The target was the UPF0102 protein CE1920 from Corynebacterium.

Target sequence: MKTEKQKLGAVGENLVATHYVRRGYGIVERNVRYPFGELDLIVEDSDGTTVFVEVKTRRGTGFGAAESVTGRKLTRMRRAATTWLQGRHYREIRFDVVTVVIDPTTGGYVLDHFEGVDDGAR

Starting minibinder sequence: MKTEKEVLKELLLALLYMQYQIDGTKMEIEDGDNDTDEDLEDFVEVMENWTRRFKEFFKELKEVRA

Folding the sequences together gives this model.
Amino acid sequence: MKTEKQKLGAVGENLVATHYVRRGYGIVERNVRYPFGELDLIVEDSDGTTVFVEVKTRRGTGFGAAESVTGRKLTRMRRAATTWLQGRHYREIRFDVVTVVIDPTTGGYVLDHFEGVDDGAR
Amino acid sequence: MKTEKEVLKELLLALLYMQYQIDGTKMEIEDGDNDTDEDLEDFVEVMENWTRRFKEFFKELKEVRA
């Protein structure tokens, strides 16, 4: 139970990190935890925008289901993100959700990237 | 050396960050999820840090406009 879920999460997180690196992002930090929230992956683009990524991984077949971040989850993410940003340079920020559905029969996966889920008028 | 426009942009970003902190803290207090006294102490500390930063931004703005 705990070991299987942890292994799946780690695989998904690595796939998502690779996805961002291939798109020219730098990986800044992973698995930042606070009592009030957590940040799965923090990346930075070439323009200096810091992107906070929620990674959702599960098993399945075919196309992955679309998933959104609830308003409450986004509020927790924003608090965690701005806590992490204290003492750092002020930058544009963005919140992304990336879902990874791993097909246990083929070993393949489907990755869906939902960019800017926080309705950023920036 | 920063321009006035850059200083103002950073100030606006700082205000946005502060709003996100306020929203998140209010939600946790309203939900009763955590120790309310500890959450308030953390919130006060965060607000004090932001107040200090705002004073620094205003000083930077004066220097750029001088």

All structures and binding outcomes described here came from computed predictions, and none was measured.

The first design changed binder methionine 27 to tyrosine, glutamate 28 to glutamine and tryptophan 50 to lysine, and it ranked far lower than the starting design. Met27 had rested against target Arg72, Thr75 and Arg76, Glu28 had grazed target Phe36, Arg76 and Arg79, and Trp50 had lain against target Tyr90. The variant could not be placed reliably, so its contacts were unknown.

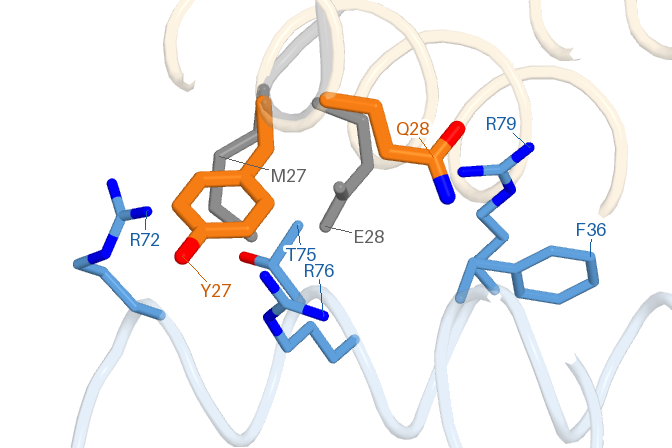
Methionine 27 to tyrosine and glutamate 28 to glutamine on the earlier pose, with old side chains in gray, new ones in orange and target Phe36, Arg72, Thr75, Arg76 and Arg79 in blue. These views use one predicted model apiece and draw its polar contacts as dashes; a bond that most other predictions lack is treated as absent in the text.

Changing methionine 27 to arginine, glutamate 28 to glutamine and aspartate 31 to glutamine was predicted to be very harmful. Binder Asp31 had formed a salt bridge with target Arg72. No dependable pose emerged, but removing two acids and adding a positive charge plausibly suited this arginine-rich target helix poorly.

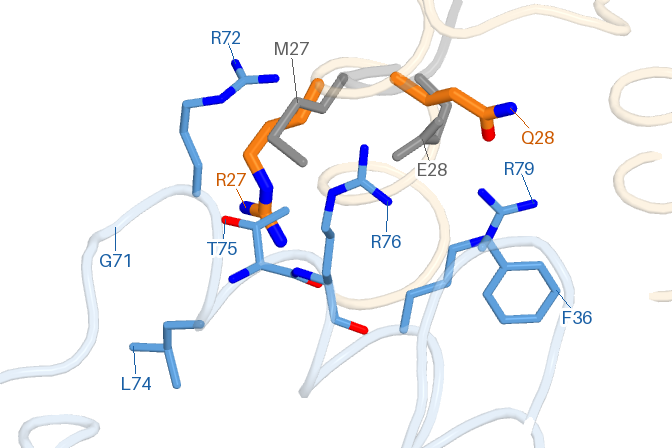
Methionine 27 to arginine and glutamate 28 to glutamine, overlaid on the earlier pose near target Phe36, Arg72, Thr75, Arg76 and Arg79.

Tryptophan 50 to arginine, in the binder's second helix, was predicted to be harmless but brought no gain. Packing against target Tyr90 gave way to a hydrogen bond with the backbone of target Thr82, and binder Asp39 gained a salt bridge with target Arg79. These exchanges apparently balanced, and the starting design was retained.

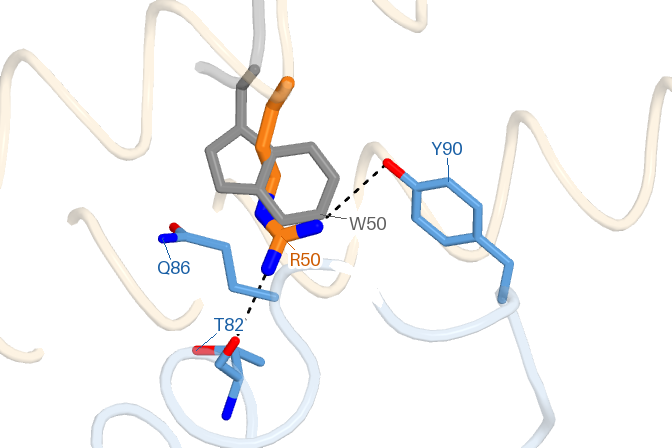
Tryptophan 50 to arginine, with target Thr82, Gln86 and Tyr90.

With tyrosine 20 changed to isoleucine in the first helix, the design was expected to be a much weaker binder. The tyrosine had packed against target Arg78, Thr82 and Ile93, spanning a helix and a strand. The variant had no reliable pose, which suggested that a shorter, branched side chain could not stand in for the ring.

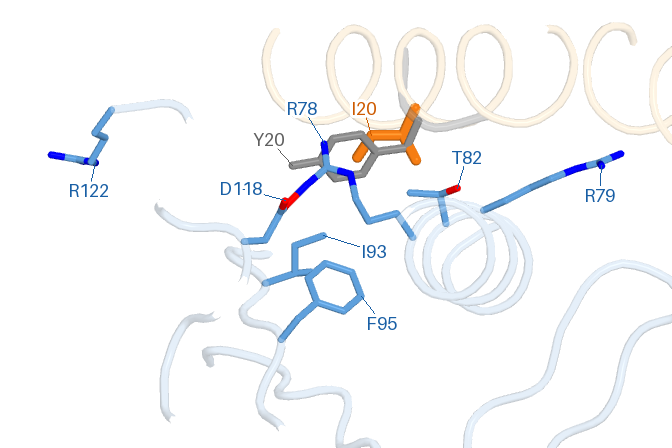
Tyrosine 20 to isoleucine, near target Arg78, Thr82, Ile93 and Phe95.

A design combining aspartate 39 to serine, aspartate 42 to isoleucine and tryptophan 50 to arginine ranked far higher and became the best design so far. Binder Asp42 had lacked a steady partner, whereas Ile42 packed against Pro35 and Phe36 in a target loop. Binder Ser39 made a backbone hydrogen bond to target Arg79, which the aspartate had only brushed, and Arg50 hydrogen-bonded to target Tyr90 and the Thr82 backbone. Elsewhere, binder Thr25, Glu38 and Val46 gained contacts with target Arg79, Pro35 and Thr83, respectively. Because Arg50 alone had changed little, the gain probably required one or both of the other substitutions, perhaps through covering the nonpolar loop.

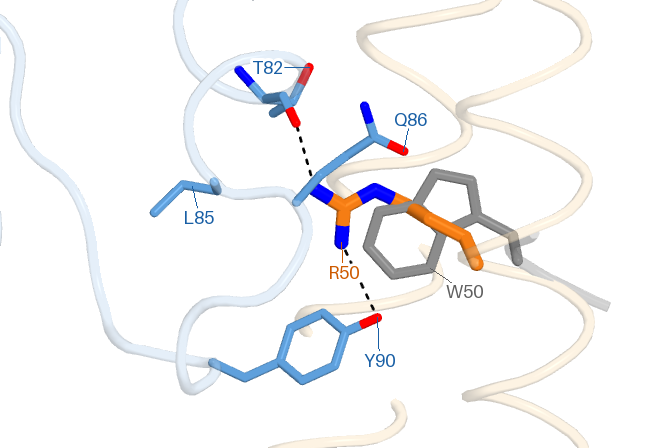
Tryptophan 50 to arginine, with target Thr82, Leu85, Gln86 and Tyr90.

On that background, arginine 53 to aspartate was predicted to be very helpful and was carried forward. The arginine had only packed against target Tyr90, while the aspartate both packed and hydrogen-bonded there. Binder Arg50 also settled against Tyr90, and binder Tyr20 recovered a contact with target Ile93 that the previous step had lost. An acid one helical turn from Arg50 may have steadied that side chain by replacing repulsion with attraction.

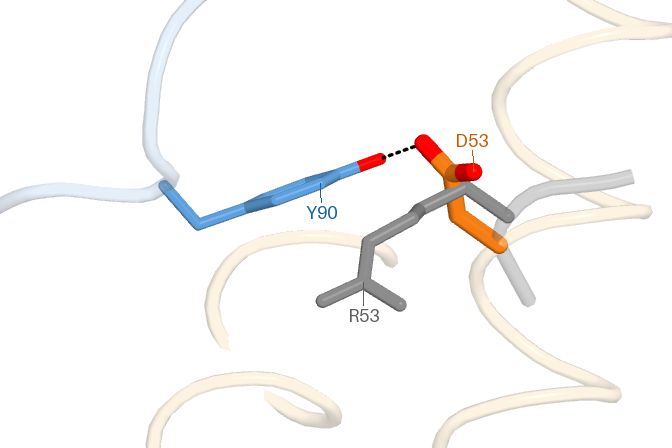
Arginine 53 to aspartate, beside target Tyr90.

Changing glutamate 10 to aspartate left the design ranked about level with the best design so far, and the substitution was not kept. Both acids only skimmed target Tyr90, so shortening the side chain probably had little to disturb.

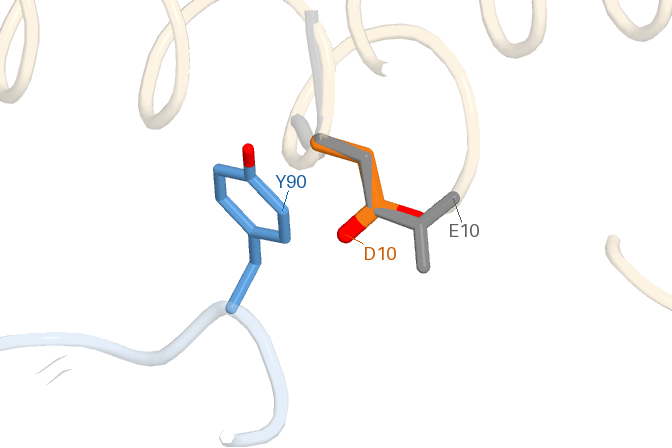
Glutamate 10 to aspartate, beside target Tyr90.

Lysine 9 to asparagine was predicted to be harmless, though it was not adopted. The lysine had packed against target Glu92 and formed a salt bridge with it, whereas the asparagine hardly reached it. That charge pair therefore seemed to contribute little, as is common for salt bridges exposed to water.

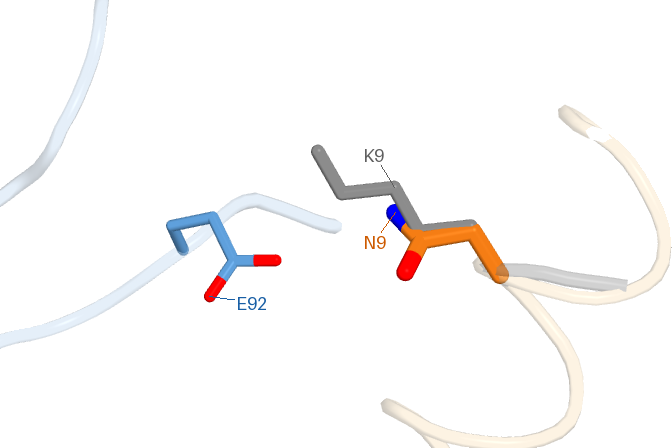
Lysine 9 to asparagine, beside target Glu92.

The next design changed lysine 9 to histidine, tyrosine 17 to asparagine and tyrosine 20 to aspartate, and it greatly underperformed in silico. Binder Tyr17 had packed against target Thr82, Leu85 and Tyr90 and hydrogen-bonded to the Arg91 backbone. In a shifted pose, Asn17 bonded to target Thr82 and Thr83 instead, Asp20 lost target Ile93 while pairing with Arg122, and His9 lacked the bridge to target Glu92. Since that bridge had been dispensable, losing the rings was the likelier cause.

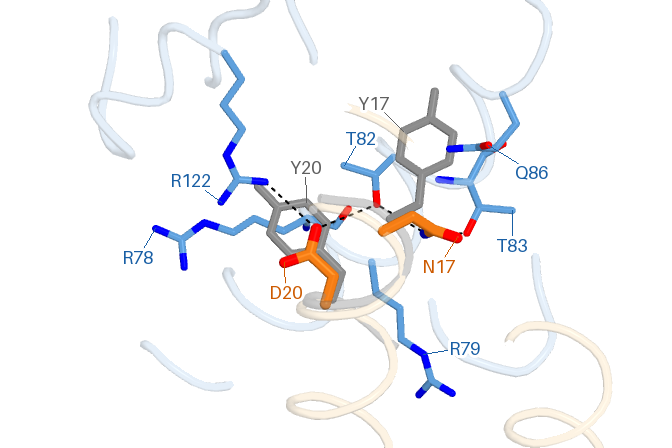
Tyrosine 17 to asparagine and tyrosine 20 to aspartate, with the old binder overlaid on the new pose near target Arg78, Arg79, Thr82, Thr83 and Arg122.

Lysine 9 to arginine, leucine 12 to arginine and methionine 27 to valine together gave a design expected to be a stronger binder, and it became the best design so far. Binder Arg9 preserved the contacts with target Glu92, and Arg12 added a salt bridge to the same acid where leucine had made no steady contact. Val27 kept target Thr75 but no longer reached Arg72 or Arg76. Binder Leu13, Tyr17 and Tyr20 gained packing against target Glu92, Ile93 and Phe95, respectively. Better charge pairing and a closer fit along the target strand may both have helped, but no substitution was tested alone.

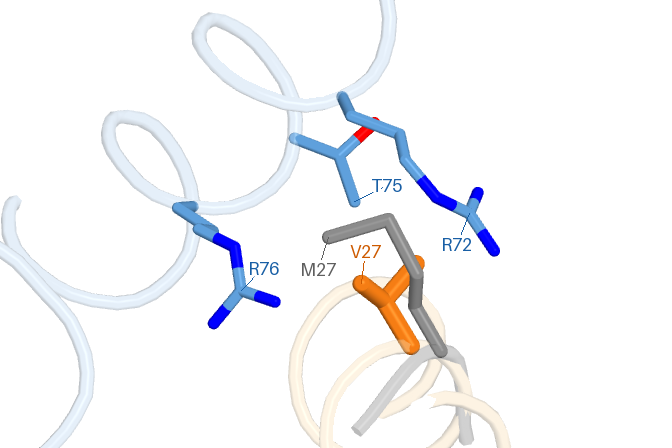
Methionine 27 to valine, with target Arg72, Thr75 and Arg76.

Changing tyrosine 20 to glutamine, arginine 50 to histidine and aspartate 53 to proline produced a design that ranked far lower. Binder Gln20 hydrogen-bonded to target Asp118 but lost the packing against Ile93 and Phe95. Neither His50 nor Pro53 retained a hydrogen bond to target Tyr90, and proline may also have distorted the binder's second helix.

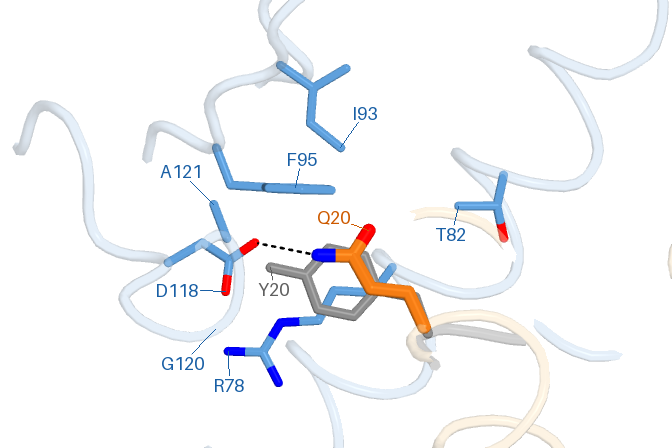
Tyrosine 20 to glutamine, near target Arg78, Thr82, Ile93, Phe95 and Asp118.

Valine 46 to phenylalanine made little difference in silico and was not retained. The valine had packed against target Thr83 and Gln86, and the ring lay against Thr82 and Gln86 instead. Binder Arg50 exchanged its bond to the target Thr82 backbone for one to Gln86, suggesting that the site absorbed the extra bulk by rearranging.

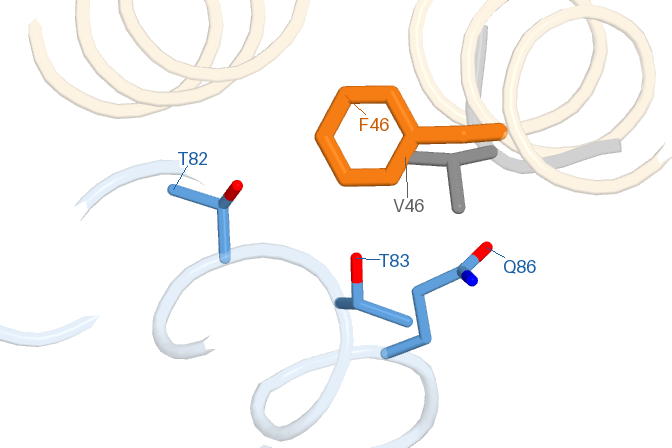
Valine 46 to phenylalanine, with target Thr82, Thr83 and Gln86.

The combination of tyrosine 17 to valine, aspartate 33 to leucine and aspartate 53 to glycine was predicted to be very harmful. Of the tyrosine's target partners, Val17 kept only Thr82. Leu33, in the binder's loop, gave up a salt bridge with target Arg76, Gly53 lost its hold on target Tyr90, and binder Arg12 parted from target Glu92. With losses in several regions, the decline could not be assigned to one substitution.

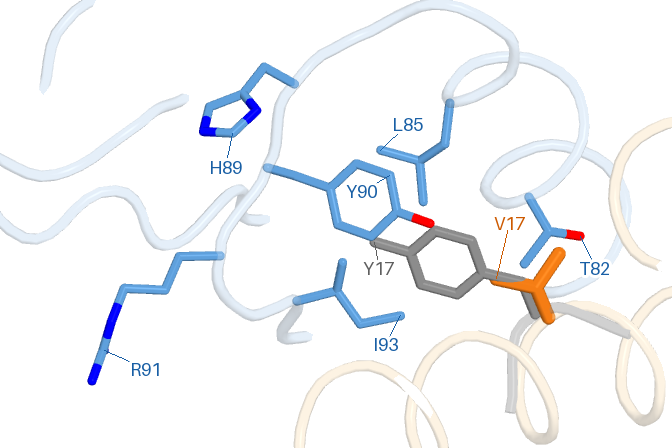
Tyrosine 17 to valine, near target Thr82, Leu85, Tyr90, Arg91 and Ile93.

A design with glutamate 10 changed to methionine, aspartate 23 to proline and aspartate 33 to tyrosine was expected to be a much weaker binder. Binder Glu10 and Asp23 had made only glancing contact with target Tyr90 and Thr75, respectively, while Asp33 had paired with target Arg76. No trustworthy pose was available to explain the result, although a proline inside the first helix and the missing loop charge were both plausible causes.

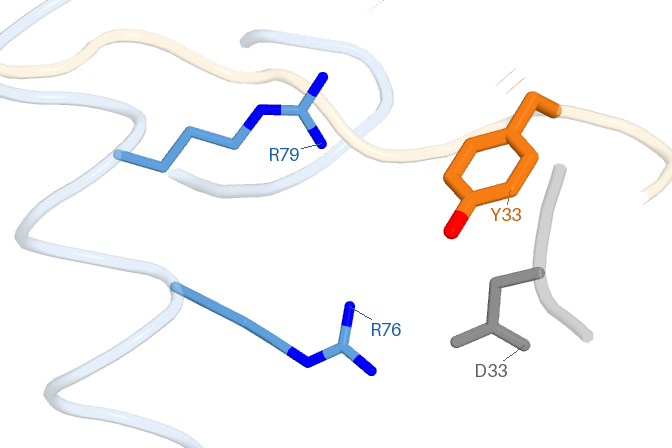
Aspartate 33 to tyrosine, overlaid on the earlier pose beside target Arg76 and Arg79.

When tyrosine 17 was changed to valine, glutamine 21 to valine and serine 39 to glycine, the design underperformed in silico by a wide margin. Binder Gln21 had hydrogen-bonded to target Thr82, Thr83 and the Arg79 backbone, which a valine side chain cannot do. Both new valines touched only Thr82, and Gly39 kept its backbone bond to target Arg79 but lost the contact with Phe36. Small nonpolar residues appeared to replace neither the ring's reach nor the amide's bonding.

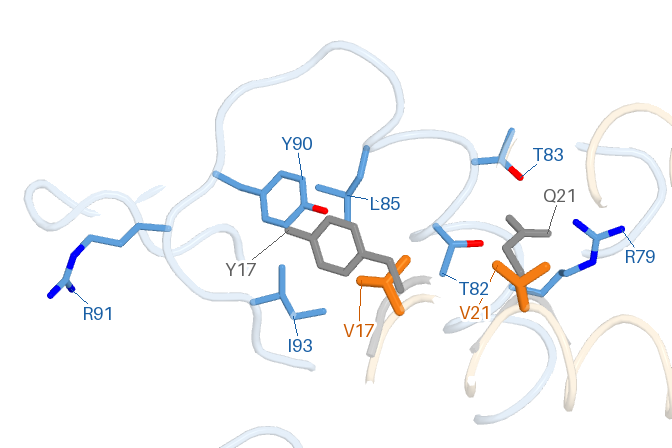
Tyrosine 17 to valine and glutamine 21 to valine, near target Arg79, Thr82, Thr83, Leu85 and Tyr90.

Serine 39 to phenylalanine was predicted to be harmful. The backbone bond to target Arg79 survived, but the ring packed against that arginine, whereas the serine had touched target Phe36. Binder Glu28 moved its salt bridge from target Arg79 to Arg76, and binder Asp33 lost its own bridge to Arg76. The added bulk may thus have upset the surrounding charge network.

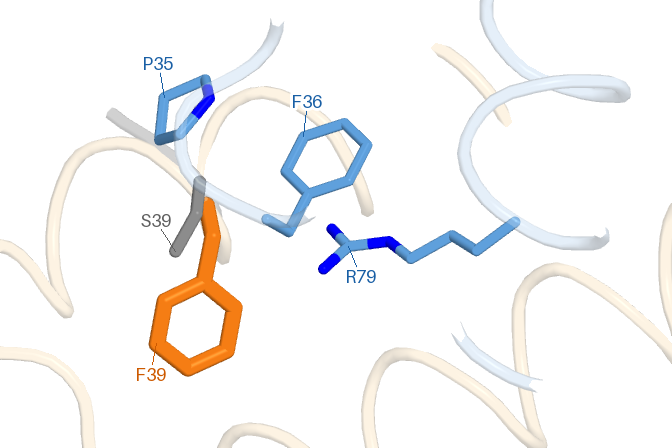
Serine 39 to phenylalanine, with target Pro35, Phe36 and Arg79.

With isoleucine 42 changed to methionine, the design ranked about the same, and isoleucine was kept. In the best design so far, Ile42 packed against target Phe36, and the longer methionine also reached Tyr34 and Pro35. The wider contact brought no predicted benefit, suggesting that either hydrophobic side chain covered this loop adequately.

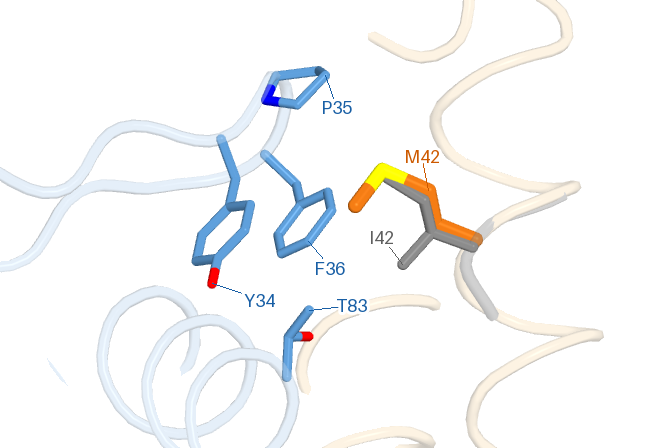
Isoleucine 42 to methionine, with target Tyr34, Pro35, Phe36 and Thr83.

Tyrosine 20 to isoleucine, arginine 50 to leucine and aspartate 53 to isoleucine together ranked far lower than the best design so far. Binder Ile20 retained target Arg78 and Thr82 but fell short of Ile93 and Phe95. Leu50 and Ile53 still packed against target Tyr90, but the hydrogen bonds from both positions were gone. Ile20 alone had been very harmful in the starting design's prediction, so the separate cost of losing those bonds remained uncertain.

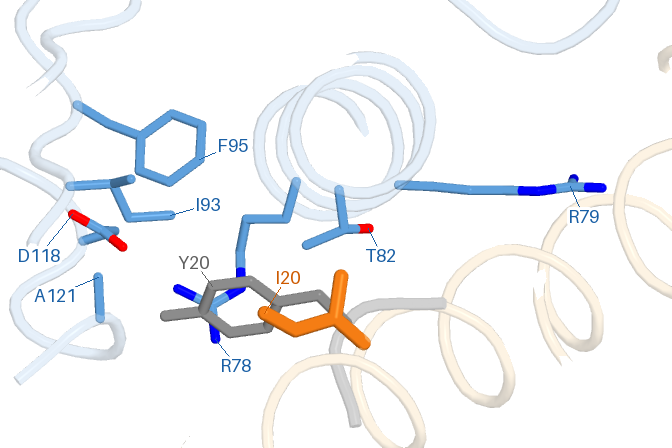
Tyrosine 20 to isoleucine, near target Arg78, Thr82, Ile93 and Phe95.

The best design overall carried lysine 9 to arginine, leucine 12 to arginine, methionine 27 to valine, aspartate 39 to serine, aspartate 42 to isoleucine, tryptophan 50 to arginine and arginine 53 to aspartate. It ranked far higher than the starting design, and its interface was predicted with confidence.

Final sequence: MKTEKEVLRELRLALLYMQYQIDGTKVEIEDGDNDTDESLEIFVEVMENRTRDFKEFFKELKEVRA

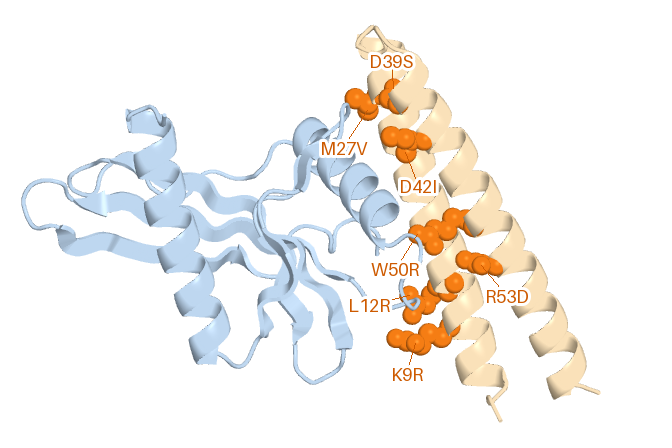
The whole final complex, with the target in pale blue, the binder in pale orange and side chains that differ from the start as orange spheres.

Overall, the predictions favored a first binder helix with tyrosines at positions 17 and 20, reaching from target Thr82 toward Tyr90, Ile93 and Phe95, and a hydrogen-bonding glutamine at 21. Of these, only position 20 was tested alone. On the second helix they favored aspartate at 53, with arginine at 50, to bond to target Tyr90, a hydrophobic residue at 42 against target Phe36, and a small residue at 39. The preferred charge pattern placed binder arginines at 9 and 12 near target Glu92, and acids at 28, 30, 31 and 33 opposite target Arg72, Arg76 and Arg79. Binder positions 9, 10 and 46 tolerated the single substitutions tried. The predictions disfavored shrinking the tyrosines or placing a bulky ring at 39 and, on the evidence of combined substitutions only, removing acids that faced the target's arginines or putting proline in either helix.